A binder for this Pseudomonas DUF7668 domain-containing protein faced a mixed chemical surface. The site consisted of strands and loops on which branched hydrophobic side chains lay among hydroxyl, acidic and basic groups. Covering such a surface means burying nonpolar atoms without leaving polar ones stripped of both water and partners.

Target sequence: MHVEHKLITKKLHDITDLLASADYESLSNMCNGVRLNTEEIEHAIEEYGETLIPVPWSELTSAIIVEIINSIPKAWSVTCPLWSKAEGKSDLTLELTIIATPSGELTVELDNIHVL

Starting binder, a helical minibinder of 68 residues: SEKERREIYRRMHELAVKLVFTGYTEEETRAIVQEEYGGLLPPAVFNALLDEIMERVGERARDLAARQ

Here is the predicted structure of the unmutated complex.
């Protein structure tokens, strides 16, 4: 297992948990709001109308994580279906960009949350 | 069925993301997605979904490139 993949999975777990608990303030503090702010994300989830639950660890370890070619700093595109109480794995999909700082810490940009 | 169509769309989107962010052009990406999934949907439906996917993925890729 790649060390960066493990760190990205942990970051993804934290984010999906914050979404499931509707903790948009913590989410805003964790994320760079370049593409979407947390109000836009909250609205999308409310519009979807289902109660989100944490994404199972087994799904997080198999999430679509793609290293972006020639990115400086190093970055990954992440695509992860969200889970709801009523549906389990839902069509509501989270898209993130994860970016490595020079120190090796990961930062997160929320790119989109939408029904596929 | 609608469930099957949504799953096909999801897989098309996932493939497009993988190709675009690893360096394939839009033309190359469309061709590969067409080869893998083009036979599973009526052509008009497939093309509409692919157009939507490429617009969304391309915008994301261009935004990331602009910040590099």
């Amino acid at each position: 297992m790649h060390v960066e993949h493990k760190l990205i999975t942990k970051k993804l777990h934290d984010i999906t948990d914050l979404l499931a608990s509707a903790d948009y303030e913590s989410l805003s503090n964790m994320c760079n709001g370049v593409r979407l702010n947390t109000e836009e994300i909250e609205h999308a989830i409310e519009e979807y109308g289902e109660t989100l639950i944490p994404v199972p660890w087994s799904e997080l370890t198999s999430a679509i994580i793609v290293e972006i070619i020639n990115s400086i700093p190093k970055a990954w595109s992440v695509t992860c279906p969200l889970w709801s109480k009523a549906e389990g794995k839902s069509d509501l999909t989270l898209e993130l960009t994860i970016i490595a700082t020079p120190s090796g810490e990961l930062t997160v940009e929320l790119d989109n949350i939408h029904v596929l | 069925s609608e469930k099957e169509r949504r799953e096909i769309y999801r897989r098309m989107h996932e493939l497009a993301v993988k190709l675009v962010f690893t360096g394939y052009t839009e033309e190359e990406t469309r061709a590969i997605v067409q080869e893998e999934y083009g036979g599973l949907l009526p052509p008009a439906v497939f093309n509409a979904l692919l157009d939507e996917i490429m617009e969304r993925v391309g915008e994301r890729a261009r935004d990331l490139a602009a910040r590099q």

Nothing was measured in a laboratory; every structure and outcome was a computed prediction. Each candidate was made from, and compared with, the best design so far, called the parent. The starting binder could not be placed reliably on the target, so its residues had no assignable contacts.

The first candidate carried R to E at position 56, in binder helix 3. It was predicted to bind the target about as well as the parent and was not kept. E56 was modelled hydrogen bonding to target N112 but lay near target E95, where repulsion may have offset any benefit.

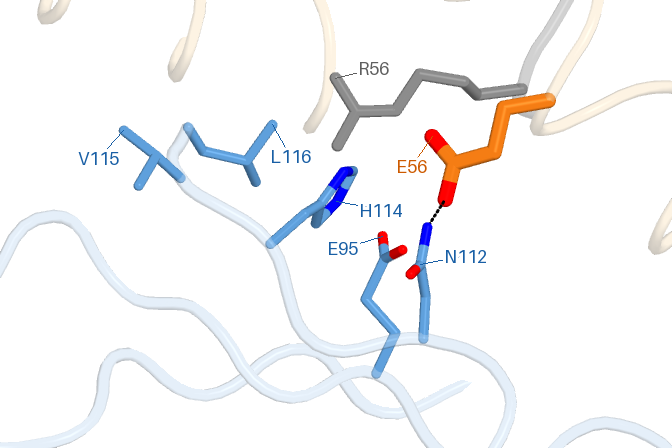
R to E at position 56, with the old side chain gray, the new one orange, and target residues including E95, N112 and H114 blue. Here and below, any dashes link polar atoms that lie close in one sampled model; the description keeps to bonds found in a majority of the models.

The same arginine underwent a charge-preserving substitution, R to K at position 56. Evaluation suggested essentially unchanged binding, and the parent stayed. The binder's placement remained uncertain, leaving no contacts to interpret.

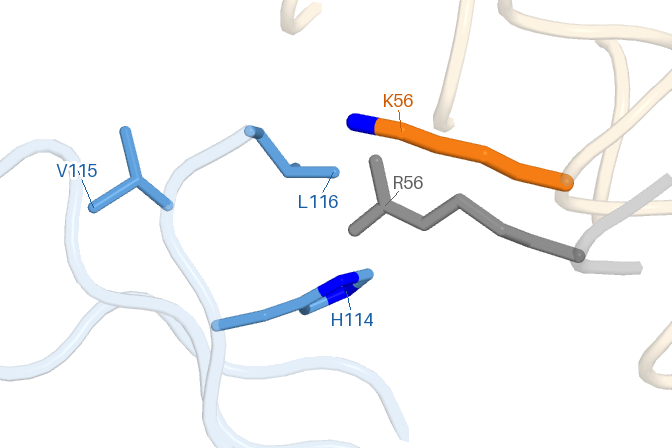
R to K at position 56, with target H114, V115 and L116.

In helix 1, R to W at position 6 exchanged a cation for a large aromatic ring. The target was expected to find this candidate much the same partner, and it was set aside. Again, no dependable binding arrangement emerged.

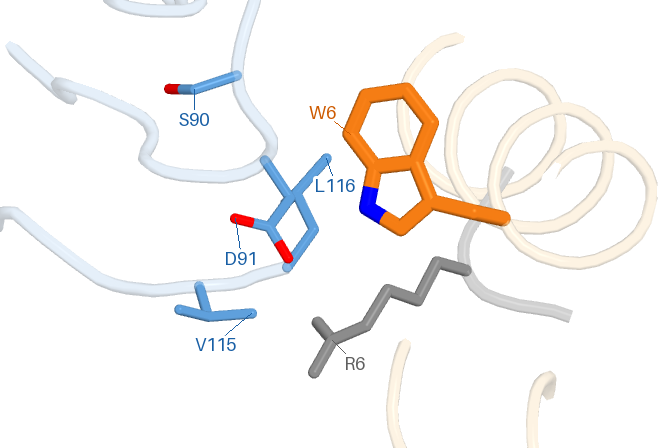
R to W at position 6, with target S90, D91, V115 and L116.

Two helix 3 substitutions were combined, L to K at position 49 and E to S at position 59. In the modelled complex, the candidate bound far more favorably and became the parent. The binder now had a defined position, with K49 hydrogen bonding to the backbone of target L116 and S59 grazing target R35. The new bond or the more positive charge may have suited this partly acidic site, but neither substitution was tested alone.

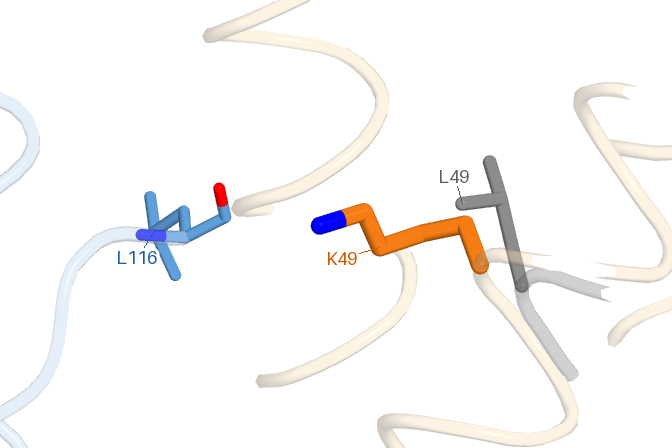
L to K at position 49, with target L116.

The next candidate paired R to A at position 10 with D to E at position 63. R10 had rested against target L116 and the similarly charged K89, while D63 formed a salt bridge with target R35. Predicted binding hardly differed, and neither substitution was kept. A10 only brushed L116, and E63 preserved the bridge. Relief of repulsion may have balanced the lost packing.

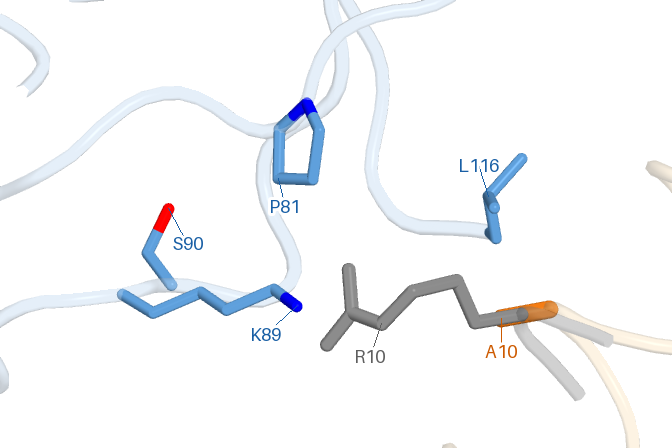
R to A at position 10, with target P81, K89, S90 and L116.

F to W at position 21 enlarged a helix 1 ring that lay against target I68 and S77, beside a main-chain hydrogen bond to target I69. The calculation suggested poorer binding, so F21 stayed. W21 retained those interactions, reached target V66 and hydrogen bonded to S77. These added contacts did not explain the decline, although the larger ring may have fitted less comfortably.

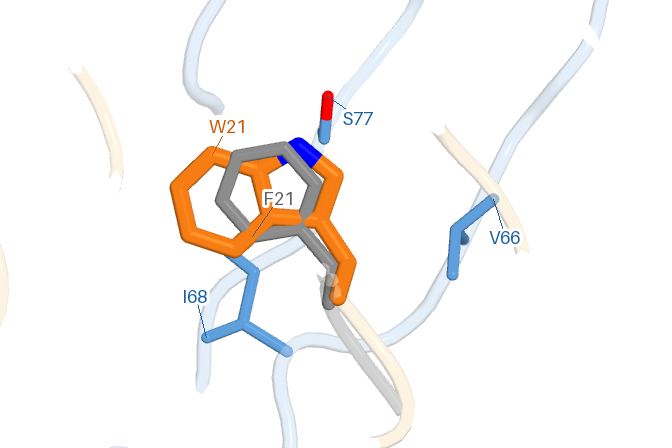
F to W at position 21, with target V66, I68 and S77.

R to S at position 60 shortened a helix 3 side chain. On the target, R60 had formed salt bridges with E95 and D111, hydrogen bonded to S77 and the L96 backbone, and touched R35. The candidate was predicted to be about an equal partner and was not adopted. S60 hydrogen bonded to R35, while binder L64 settled against target T97. The arginine's polar network may have repaid little more than the cost of removing water from its charges.

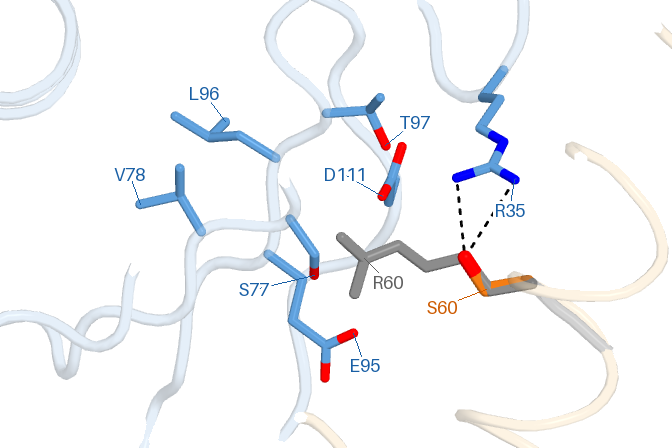
R to S at position 60, with target residues including R35, S77, E95 and D111.

H to Y at position 13 was combined with R to E at position 56. H13, in helix 1, had hydrogen bonded to target E95 and contacted target L116, while R56 leaned on target H114. The modelled variant bound less favorably than the parent and was dropped. Y13 kept the histidine's partners and added target T79 and H114. E56 hydrogen bonded to target N112 but again approached E95. Repulsion or crowding by tyrosine could have been responsible.

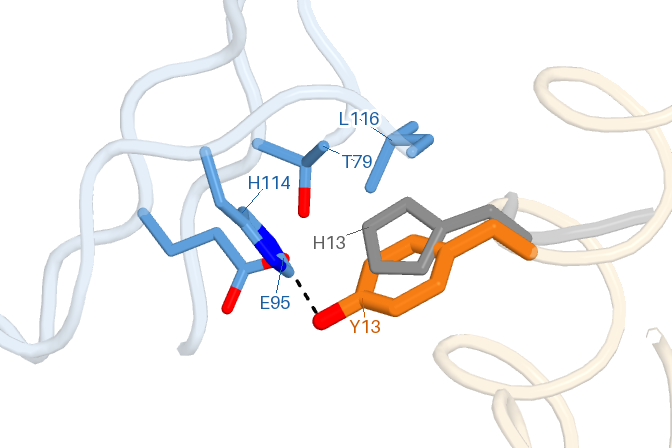
H to Y at position 13, with target T79, E95, H114 and L116.

Another candidate carried F to M at position 21, E to M at position 52 and R to Y at position 56. On the target, F21 had covered I68 and S77, E52 had skimmed V115, and R56 had met H114. Together the substitutions made predicted binding far worse, and none was retained. M21 lost S77 and M52 found no lasting partner, although Y56 engaged target E95, N112 and H114. Loss of the phenyl ring was a plausible cause, though not isolated here.

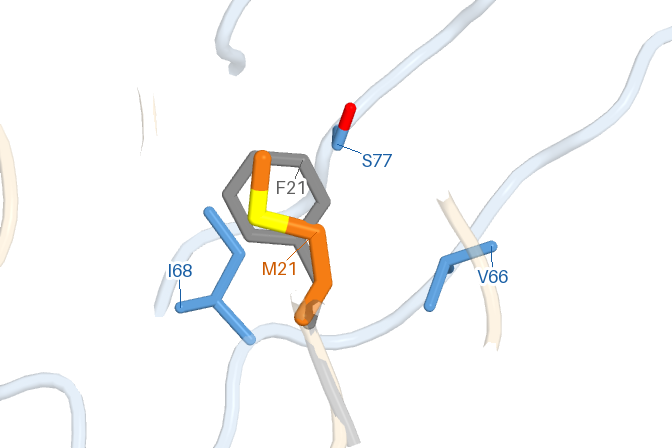
F to M at position 21, with target V66, I68 and S77.

R to E at position 10, V to N at position 17 and S to N at position 59 were made together. R10 had contacted target K89 and L116, V17 in helix 1 had lightly touched target I64, V66, S77 and T79, and S59 had grazed target R35. Assessment suggested much poorer binding, and the parent stood. The binder could no longer be placed reliably. A polar amide facing I64 and V66 may have been unfavorable, but no contacts were available to separate the effects.

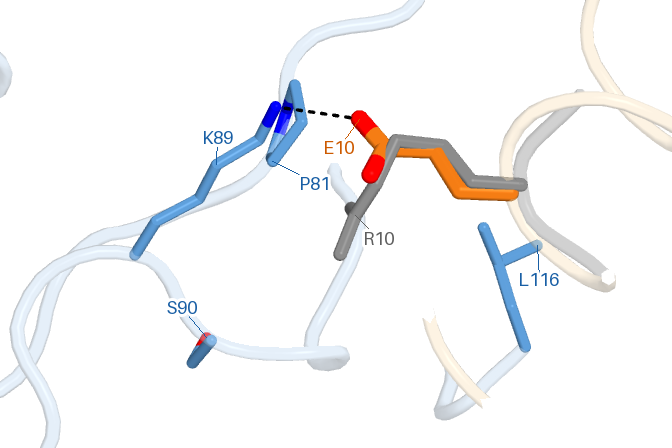
R to E at position 10, with target P81, K89, S90 and L116.

H to N at position 13, K to F at position 49 and Q to I at position 68 each replaced a hydrogen-bonding residue. Their respective target partners had been E95, the L116 backbone and the I72 backbone. The target was expected to find this a far looser partner, and it was discarded. N13 touched only L116, F49 had no stable contact, and the terminal I68 of the binder lay against target S71 and P73. The new packing probably failed to compensate for the missing hydrogen bonds.

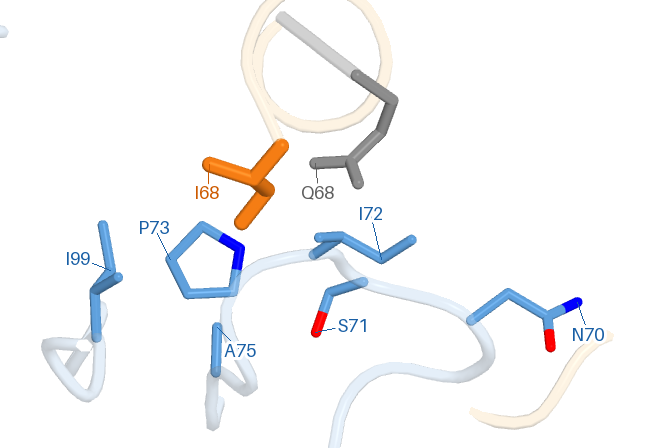
Q to I at position 68, with target residues including S71, I72 and P73.

L to F at position 64 altered a helix 3 residue that had only just reached target I68 and T97. In the computed complex, this variant bound more favorably and became the parent. F64 spread across target I68, S71, A75, T97 and I99, while binder R67 and Q68 gained packing against target V34 and S71, respectively. The ring probably filled a largely nonpolar patch that leucine was too small to cover.

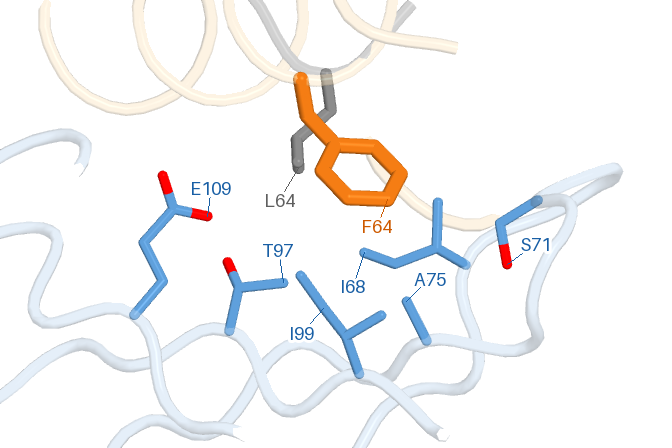
L to F at position 64, with target residues including I68, A75, T97 and I99.

F to L at position 21 replaced the ring over target I68 and S77 with a smaller aliphatic group. This made predicted binding far worse, and phenylalanine was retained. L21 kept I68 and the main-chain bond to target I69 but lost S77, and binder K18 parted from target I64. Hydrophobicity alone appeared insufficient here. Taken with the tryptophan result, this pointed to a preference for the size and shape of a phenyl ring.

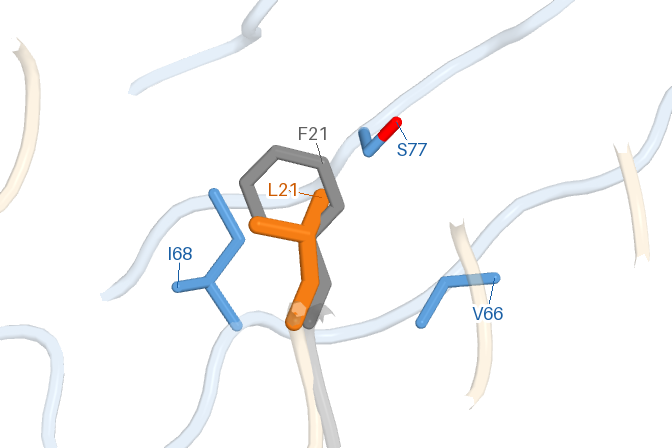
F to L at position 21, with target V66, I68 and S77.

Y to R at position 9 changed a helix 1 residue that rested on target L116. Modelling suggested roughly unchanged binding, so the parent remained. R9 still lay against L116 and also hydrogen bonded to its backbone, while binder K49 lost its bond there. One donor seemed simply to have replaced another.

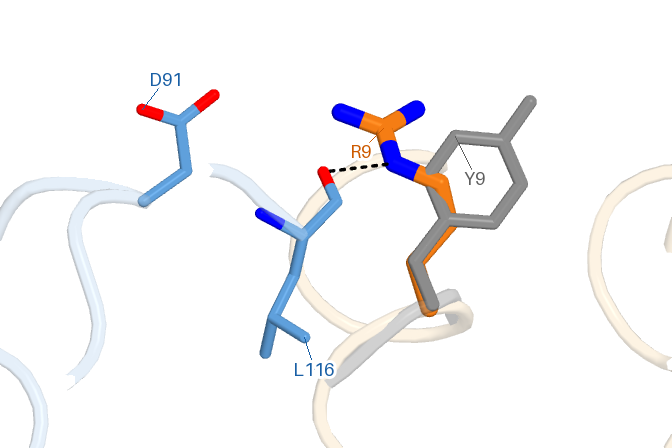
Y to R at position 9, with target D91 and L116.

A to E at position 44 added a charge at a helix 3 site with no persistent target contact. The candidate was expected to be a comparable partner and was not carried forward. E44 likewise made no steady contact, which probably explained the indifference.

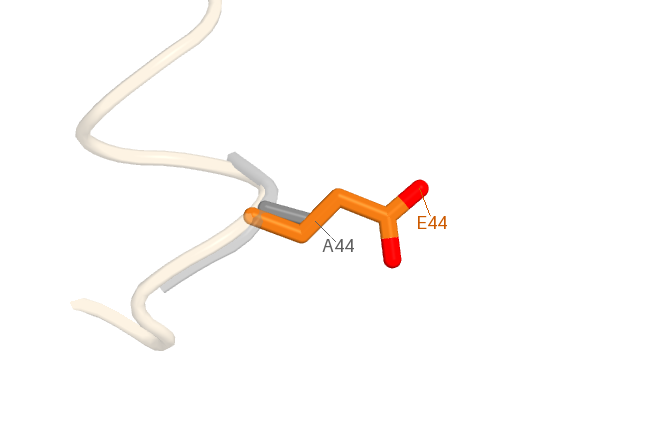
A to E at position 44, with no target residue near enough to be drawn.

Y to W at position 9, K to I at position 18 and R to L at position 56 were introduced together. On the target, Y9 had touched L116, K18 had touched I64, and R56 had lain against N112 and H114. The modelled variant bound more favorably, and all three substitutions were kept. W9 stayed on L116, I18 covered both I64 and target V66, and L56 retained H114. Replacing flexible cations with nonpolar side chains may have improved burial, although no single substitution could be credited.

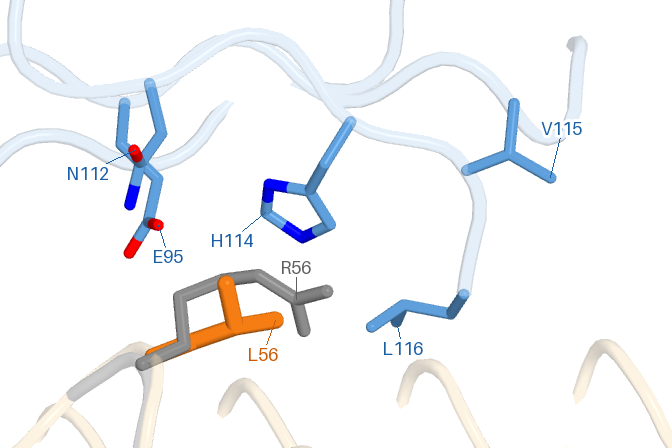
R to L at position 56, with target residues including E95, N112 and H114.

E to K at position 14 was paired with I to L at position 53. E14, in helix 1, had packed against target I64, and I53, in helix 3, had marginal contact with target L116. The pair made predicted binding worse and was not kept. Both new residues preserved those contacts, but binder I18 lost target I64 and V66, and binder K49 lost its packing against L116. The harm may therefore have been indirect, through disturbed packing nearby.

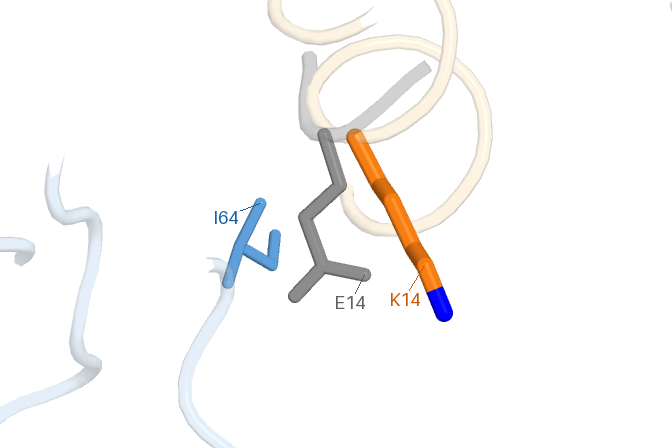
E to K at position 14, with target I64.

F to Q at position 21, I to L at position 53 and L to N at position 56 were combined. On the target, F21 had covered I68 and S77, I53 had brushed L116, and L56 had met H114. The calculation suggested far poorer binding, and the parent was retained. Q21 and N56 kept their predecessors' partners, whereas L53 lost steady contact and binder R60 lost a hydrogen bond to target T97. Polar amides probably buried less favorably than the hydrocarbons they replaced, though the effects were not separated.

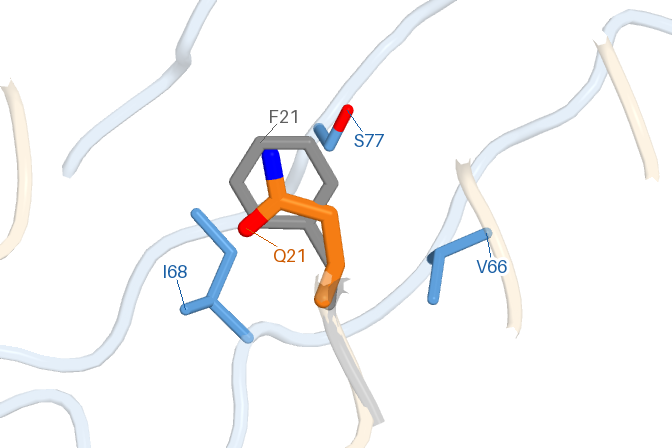
F to Q at position 21, with target V66, I68 and S77.

The best design overall carried Y to W at position 9, K to I at position 18, L to K at position 49, R to L at position 56, E to S at position 59 and L to F at position 64. It was predicted to bind far better than the starting binder, with a confidently modelled interface.

Final sequence: SEKERREIWRRMHELAVILVFTGYTEEETRAIVQEEYGGLLPPAVFNAKLDEIMELVGSRARDFAARQ

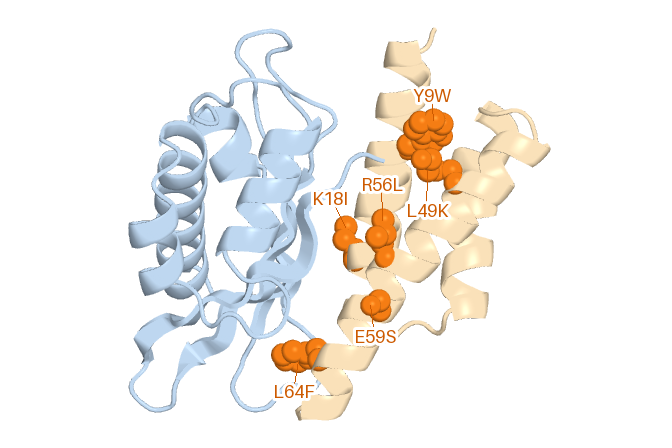
The whole final complex, with the target pale blue, the binder pale orange and side chains that differ from the start shown as orange spheres.

The predictions favored a binder that presented helices 1 and 3 to the target, each with a phenylalanine contacting target I68. The evidence was clearest for these two residues. Binder F64 outperformed leucine and also covered target S71, A75 and T97. Binder F21 outperformed both tryptophan and leucine, and combinations containing methionine or glutamine there fared far worse. Nonpolar W9, I18 and L56 on the binder were favored as a group, facing target L116, the I64 and V66 pair, and H114, respectively. Binder K49, which donated a hydrogen bond to the target L116 backbone, was favored jointly with S59.

Polar contacts completed the modelled interface, linking binder H13 to target E95, binder D63 to target R35, and binder Q68 to the target I72 backbone. Extensive contact did not always signal importance, since binder R60 bridged target E95 and D111 yet gave way to serine with little predicted change. Beyond replacing F21, the predictions argued against removing the hydrogen bonds of binder positions 13, 49 and 68 together. They also disfavored combinations that put asparagine at position 17, lysine at position 14, or glutamate at position 56 beside target E95, although none of these substitutions was shown to be harmful alone.